# Substitutions in a nanobody designed against a bacterial rhodanese domain-containing protein

The target was a bacterial rhodanese domain-containing protein: MEMDPAQALEFLQANPSATLLDVREVEENAYCALKGSLLIPLNSLSEALSYVDEKKAVVVYCHHGIRSLAAVRMLREKGFTKATSLRGGIDLWSTQIDASVPRY

The starting nanobody, numbered sequentially along its chain: EVQLQESGGGLVQAGGSLRLSCAASGSISEIYLVGWYRQAPGKQREVVAVIFGSDGIHYVDSVKGRFTISRDNAKNTVYLQMNSLKPEDTAVYYCNVIIGPTIPIREWGKGTLVTVSS

The two are predicted to dock like this:
């Protein structure tokens, strides 16, 4: 259900059609975001599932990986069987993959 | 659950200063984001200043250099120091928090009116 940042980087490079889903709040996304990500806050996700293609792999992230795990569980229950969570969220991504992403 | 009590609004002349306070009761350590928003008559609510995480602070451009957000964790209180006030800063100012545990929940204060006269 999770990938660490290095695994996620390799996966996204190999699967450019995968959806990168940000389930943080609007204010967090405005501060920083992974390039190409789609923002759907966790508490709105069930109503916005039509924006997420169930036939594509979905990599879900939040700040530290806790909200995104909850999102992946819900997505898989709704038929998004390829959904995975970014372990450690955008914070760990900043420290391991791309230092230009600010931490908070 | 967090409950918010705002204070510090009022009438002030342009160029003056006010300090807004928002006292939070409950588990302040579970807060993802705390900040100030404002809504002028006939306009949409806008972000003014927010604190998120350990060190994340964001200000809307129109208040940078004039407003400072801070918090006192011992008092569970968030402040907005507003200097060099302009008539366009006139609005109802709201404190807002986003709290866990699993699904983030927004809690709003009732608002405090700030009126800046010329």
């Amino acid at each position: 259900m999770e990938m660490d940042p290095a695994q996620a980087l390799e996966f996204l490079q190999a699967n450019p059609s995968a959806t990168l889903l940000d389930v943080r709040e609007v204010e967090e996304n405005a501060y920083c975001a992974l390039k190409g990500s789609l923002l759907i806050p966790l508490n709105s996700l069930s109503e916005a599932l039509s924006y997420v293609d169930e036939k594509k792999a979905v990599v879900v992230y939040c700040h530290h990986g806790i909200r995104s795990l909850a999102a992946v569980r819900m997505l898989r229950e709704k038929g998004f069987t390829k959904a995975t969570s970014l372990r450690g969220g955008i914070d760990l991504w900043s420290t391991q993959i791309d230092a230009s992403v600010p931490r908070y | 659950e967090v409950q918010l009590q705002e204070s510090g609004g009022g009438l002030v002349q342009a160029g003056g200063s006010l300090r807004l306070s928002c006292a939070a009761s409950g588990s302040i350590s579970e807060i993802y984001l705390v900040g100030w928003y404002r809504q002028a008559p006939g306009k949409q609510r806008e972000v003014v200043a927010v604190i998120f995480g350990s060190d994340g602070i964001h200000y809307v451009d129109s208040v940078k250099g004039r407003f400072t957000i801070s918090r006192d964790n011992a008092k569970n209180t968030v402040y907005l120091q507003m200097n060099s006030l302009k008539p366009e800063d006139t609005a109802v100012y709201y404190c807002n928090v986003i709290i866990g545990p699993t699904i983030p929940i927004r809690e709003w204060g009732k608002g405090t009116l700030v009126t800046v006269s010329s």

All structures and binding outcomes described here were predicted by a model, not measured.

## Step 1: Gly56Pro

Gly56Pro, in CDR2, outperformed the starting design by a wide margin in silico. Glycine had only grazed the target's Tyr31 and Tyr104, whereas proline packed against both. Its ring probably supplied a nonpolar surface for the tyrosines while stiffening the loop. The binder's Tyr32 also gained contacts with target His63 and Arg67, and its Phe52 with Glu28. This design became the reference, the best so far, on which further substitutions were made.

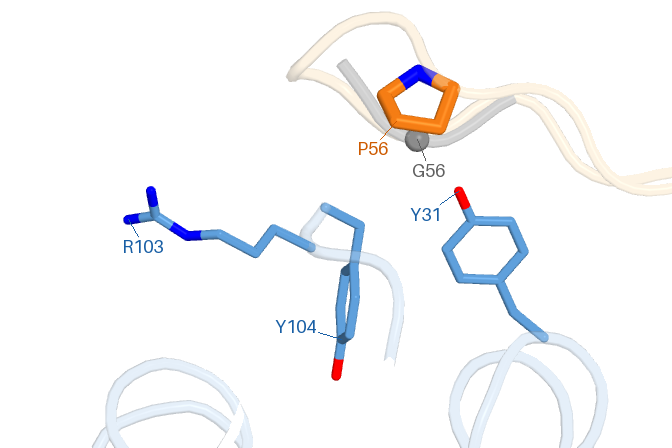
Gly56Pro beside target Tyr31, Arg103 and Tyr104, with the old side chain gray, the new one orange and target residues blue. Throughout, dashed lines are the polar contacts of just the one model drawn; some don't hold up in repeat predictions, and the text doesn't count them.

## Step 2: Leu33Met

The calculation disfavored Leu33Met in CDR1. Leucine had packed against target Glu27, and methionine reached Glu28 as well. The extra contact brought no benefit, perhaps because compact, branched leucine fitted better than a flexible chain.

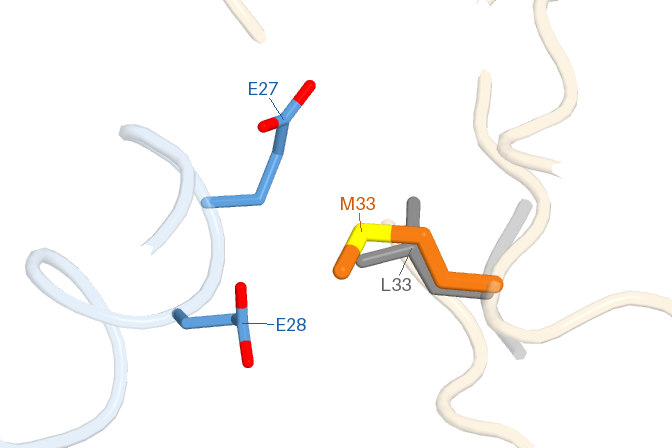
Leu33Met with target Glu27 and Glu28.

## Step 3: Tyr32Phe

Tyr32Phe, also in CDR1, underperformed badly in silico. Tyrosine had hydrogen-bonded to the target's Glu28, His63 and Arg67 and packed against the first two. Phenylalanine lost all of this and rested on Arg67 instead. The two residues differ only by a hydroxyl, which suggested that this group anchored the ring in a polar site.

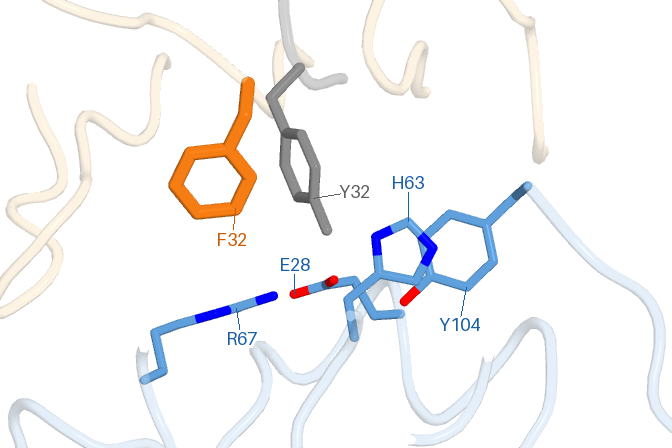
Tyr32Phe among target Glu28, His63, Arg67 and Tyr104.

## Step 4: Phe52Met

In CDR2, Phe52Met was strongly disfavored by the calculation. Methionine preserved the packing against target Glu28 and Tyr104 but lost Tyr31, and the binder's His58 no longer packed on target Ala30. A flat aromatic ring apparently spanned this patch better than a thin chain.

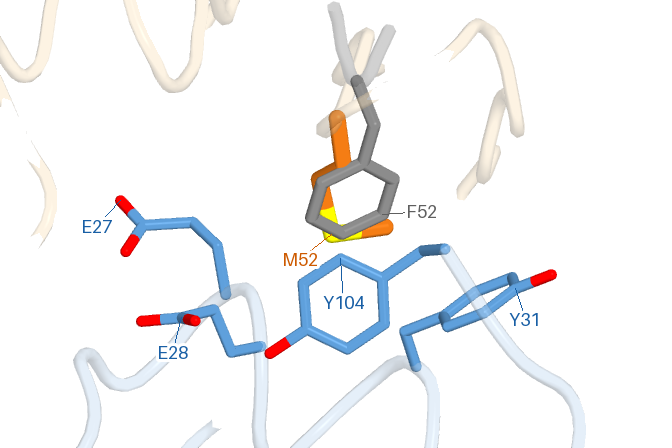
Phe52Met near target Glu27, Glu28, Tyr31 and Tyr104.

## Step 5: Arg106Lys

Arg106Lys, in CDR3, performed about as well as the reference in silico. Arginine had formed salt bridges with target Glu25 and Glu27, yet lysine held no lasting contact, and the binder's Pro104 slipped off Glu25. Those bridges therefore seemed dispensable, at least while the positive charge remained. Arginine was kept.

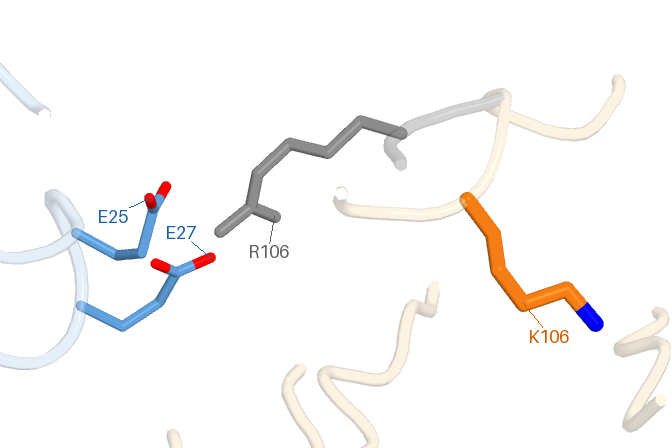
Arg106Lys with target Glu25 and Glu27.

## Step 6: Ser54Thr

The calculation heavily disfavored Ser54Thr in CDR2. Serine had just brushed target Tyr104, and threonine made no persistent contact. Packing was also lost between binder Tyr32 and target His63, and between binder His58 and target Ala30, while binder Tyr32 and Pro104 settled against Arg67. One added methyl group may have disturbed how the loop sat.

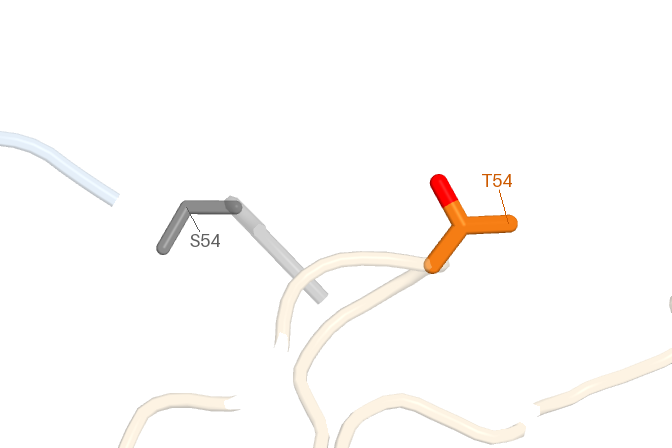
Ser54Thr, with the old binder overlaid on the new pose and no target residue close enough to draw.

## Step 7: Tyr32Glu

Tyr32Glu greatly underperformed the reference in silico. Tyrosine's bonds to target Glu28, His63 and Arg67 vanished, and glutamate found no stable partner. It might have paired with Arg67, but it was probably too short to replace tyrosine and unwelcome beside Glu28.

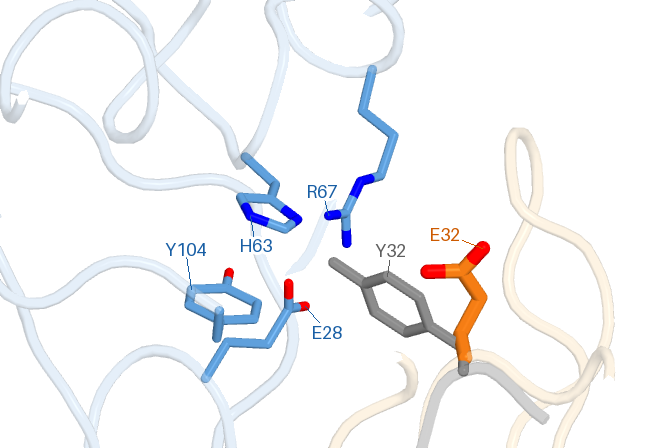
Tyr32Glu among target Glu28, His63, Arg67 and Tyr104.

## Step 8: Pro101Tyr

Pro101Tyr, in CDR3, was disfavored by the calculation. Proline had only skimmed target Arg67, while tyrosine packed on Ile66 and added a backbone hydrogen bond with Arg67. These gains did not explain the outcome, though losing proline's rigidity may have outweighed them.

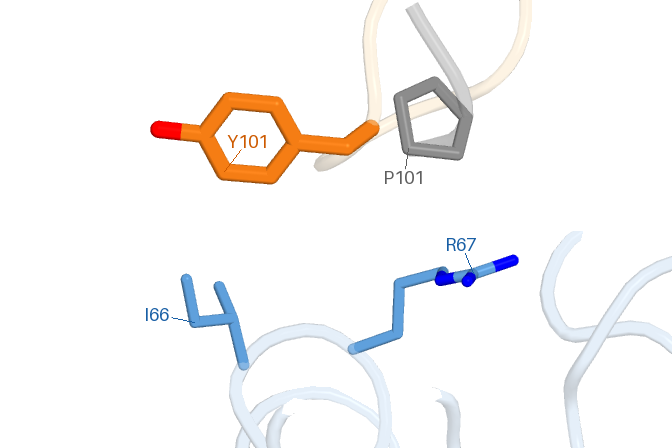
Pro101Tyr beside target Ile66 and Arg67.

## Step 9: Leu33Arg

In silico, Leu33Arg underperformed severely. Where leucine had simply packed on target Glu27, arginine packed and formed salt bridges with both Glu27 and Glu28. The binder's Val47 and Phe52 gained contacts too. However, neighboring Tyr32 lost its hold on Glu28 and its hydrogen bond to His63, so the new charge pairs seemed to come at the expense of a more valuable network.

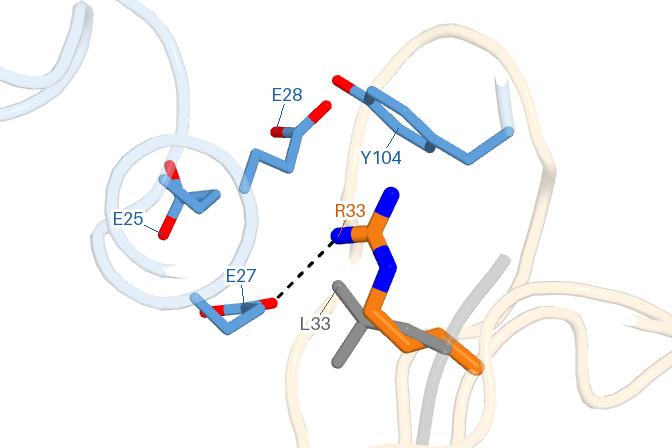
Leu33Arg near target Glu25, Glu27, Glu28 and Tyr104.

## Step 10: His58Tyr

The calculation favored His58Tyr in CDR2. Histidine had packed on target Ala30 and Tyr31 and hydrogen-bonded to the Ala30 backbone. Tyrosine gave up that bond but kept the packing, suggesting that a broader aromatic face mattered more here. The design carrying Gly56Pro/His58Tyr became the reference.

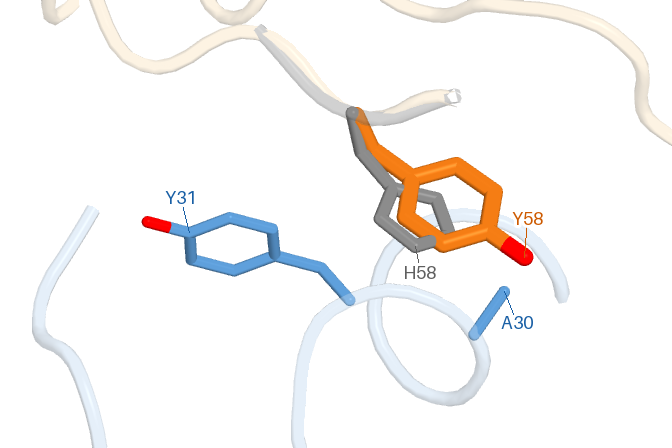
His58Tyr with target Ala30 and Tyr31.

## Step 11: Pro101Val

Pro101Val underperformed the new reference in silico. Proline now packed against target Arg67, and valine traded that for a backbone hydrogen bond with the same residue. As with tyrosine here, the bond did not compensate, which again pointed to a role for proline in shaping CDR3.

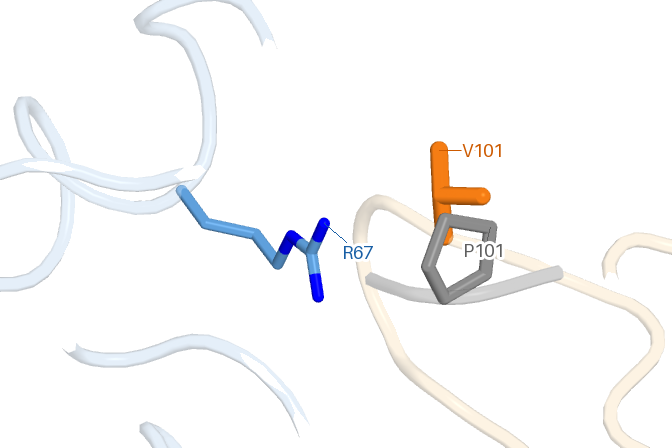
Pro101Val beside target Arg67.

## Step 12: Pro104Ala

The calculation neither favored nor disfavored Pro104Ala in CDR3. Proline had rested on target Glu25, whereas alanine only grazed Asn43. That packing apparently contributed little, and with nothing gained, proline stayed.

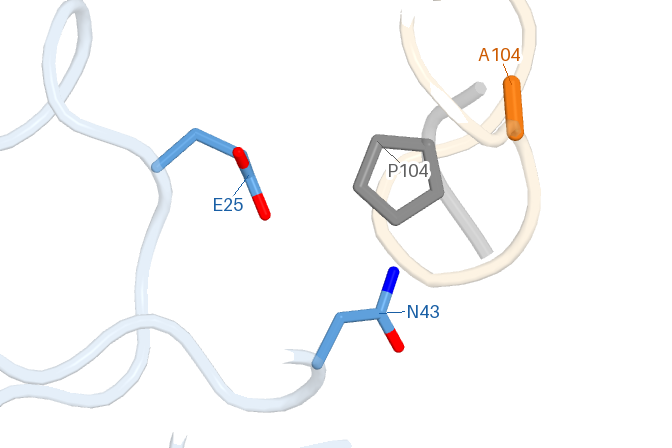
Pro104Ala with target Glu25 and Asn43.

## Step 13: Tyr32Asn

Tyr32Asn was sharply disfavored by the calculation. Asparagine can form hydrogen bonds, but it kept none of tyrosine's contacts with target Glu28, His63 and Arg67. New contacts from binder Phe52 to target Glu27 and binder Pro104 to target Asn43 did not make up for this. Together with phenylalanine and glutamate, it implied that the site needed both the ring's reach and the hydroxyl at its tip.

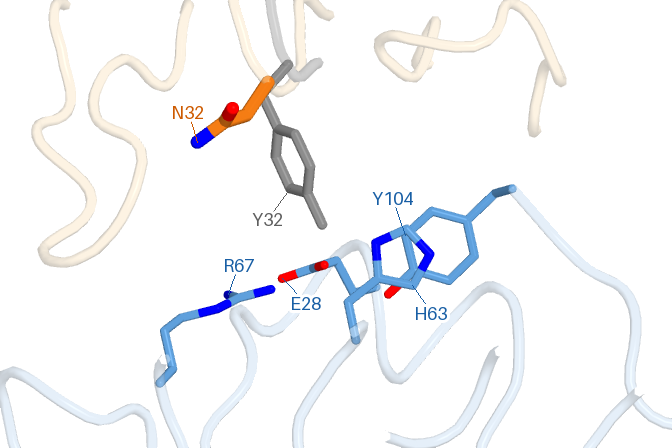
Tyr32Asn among target Glu28, His63, Arg67 and Tyr104.

## Step 14: Leu33Gln

With Leu33Gln, the design underperformed by a large margin in silico. Glutamine replaced leucine's packing on target Glu27 with a hydrogen bond. Binder Tyr32 lost target His63 and binder Tyr58 lost target Ala30, despite some new packing elsewhere. Like arginine, this polar residue appeared to engage the acid while unsettling its own neighbor.

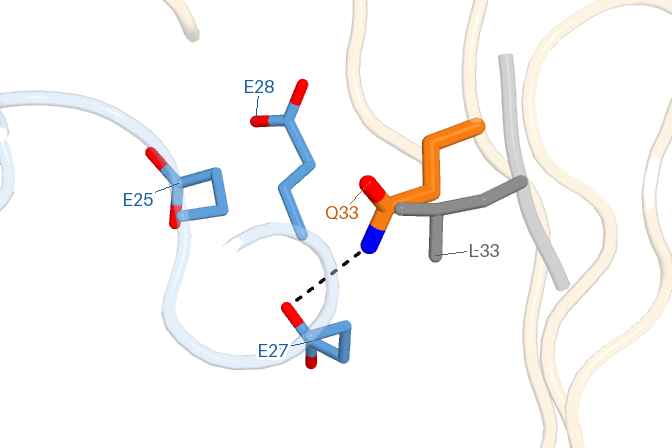
Leu33Gln near target Glu25, Glu27 and Glu28.

## Step 15: Ser54Tyr

Ser54Tyr was strongly disfavored by the calculation. Serine had lightly touched target Tyr104, but with tyrosine the model could not settle on a reliable binding arrangement. The bulky ring may have disrupted the loop, although no contacts could be read to support this.

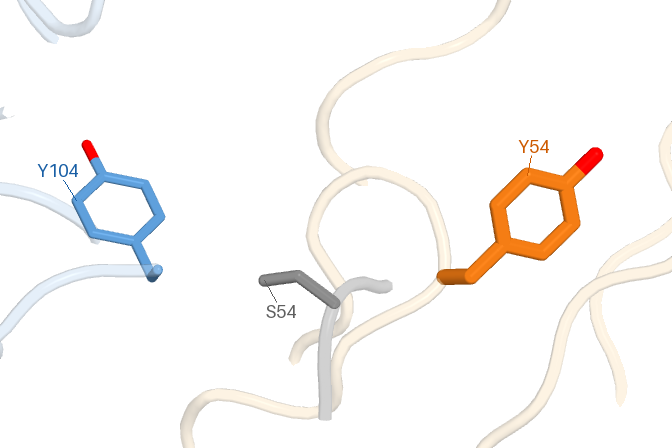
Ser54Tyr with target Tyr104.

## Step 16: Arg106Glu

Reversing a charge with Arg106Glu made the design underperform drastically in silico. The salt bridges to target Glu25 and Glu27 disappeared and the binder adopted a different pose, with glutamate packing on His64 and pairing with Arg67. Since lysine had lost the same bridges harmlessly, repulsion from the acidic patch was the likelier cause.

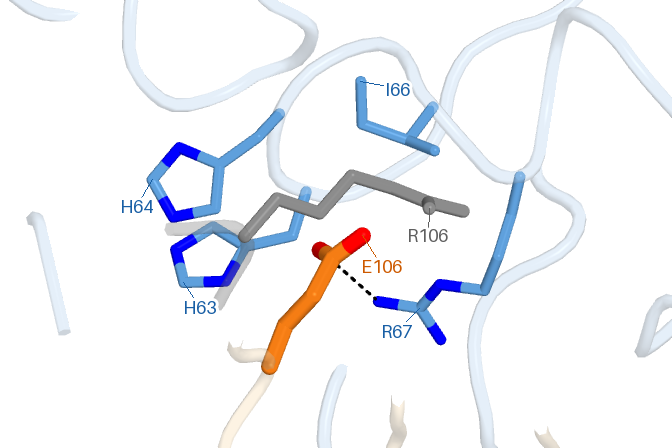
Arg106Glu near target His63, His64, Ile66 and Arg67, with the old binder overlaid on the new pose.

## Step 17: Ser54Arg

The calculation disfavored Ser54Arg. Serine's faint touch on target Tyr104 gave way to no sustained contact, although binder Phe52 gained packing on target Glu27 and binder Pro101 a backbone hydrogen bond with Arg67. All three replacements were larger than serine, but arginine cost less than threonine, so size alone could not explain the pattern.

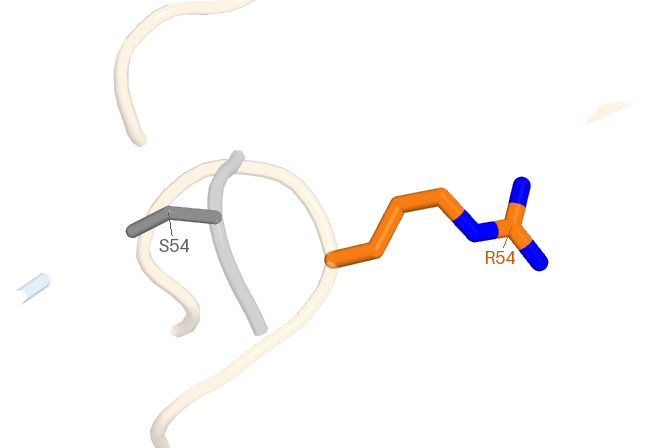
Ser54Arg, with the old binder overlaid on the new pose and no target residue near enough to show.

## Step 18: Tyr58Arg

Tyr58Arg markedly underperformed in silico, falling far below the reference. Tyrosine had covered target Ala30 and Tyr31, while arginine scarcely reached Ala30. Despite a few new contacts, the binder's Tyr32, Tyr37 and Phe52 lost packing on target His63, Glu27 and Tyr31, respectively. A ring at position 58 probably helped seat the wider interface.

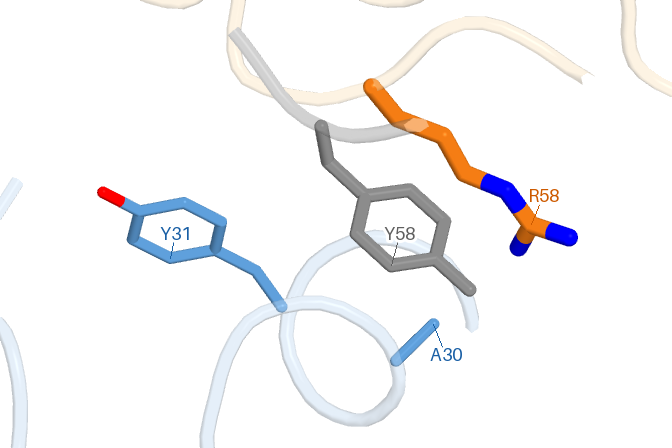
Tyr58Arg with target Ala30 and Tyr31.

## The final design

The best design carried Gly56Pro/His58Tyr and far outperformed the start in silico, with a confidently predicted interface: EVQLQESGGGLVQAGGSLRLSCAASGSISEIYLVGWYRQAPGKQREVVAVIFGSDPIYYVDSVKGRFTISRDNAKNTVYLQMNSLKPEDTAVYYCNVIIGPTIPIREWGKGTLVTVSS

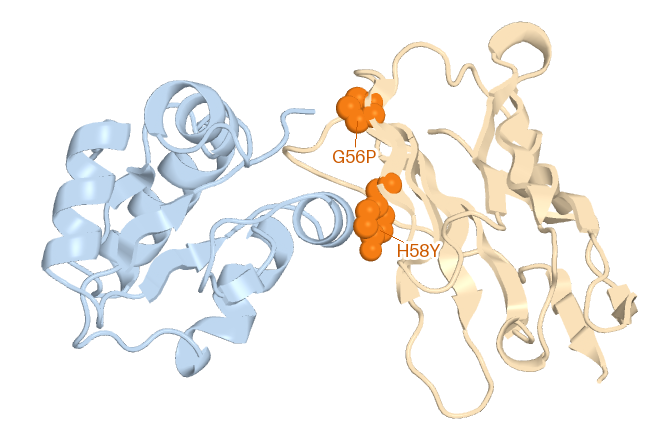
The final complex, with the target pale blue, the binder pale orange and the side chains that differ from the start as orange spheres.

## What the target wants from a binder

The predictions favored rings against the target's Ala30, Tyr31 and Tyr104, supplied by the binder's Phe52, Pro56 and Tyr58. Both improvements came here, while flexible chains at 52 or 58 were costly. The polar site formed by target Glu28, His63 and Arg67 called for tyrosine at binder position 32, and neither a plain ring nor a shorter polar side chain could stand in.

Against target Glu27, the predictions preferred nonpolar leucine at binder position 33. Framework residues Tyr37 and Val47, along with Val50 in CDR2, also met Glu27, and Ile98 in CDR3 packed on Glu25, but none of these was varied. Near these two glutamates, binder position 106 accepted either arginine or lysine. Serine at 54 and proline at 101 were preferred despite their modest contacts, while position 104 tolerated alanine.

The changes to avoid, according to the predictions, were a negative charge at 106, larger residues at 54, and polar residues at 33 that gained bonds to the target while loosening the binder's Tyr32.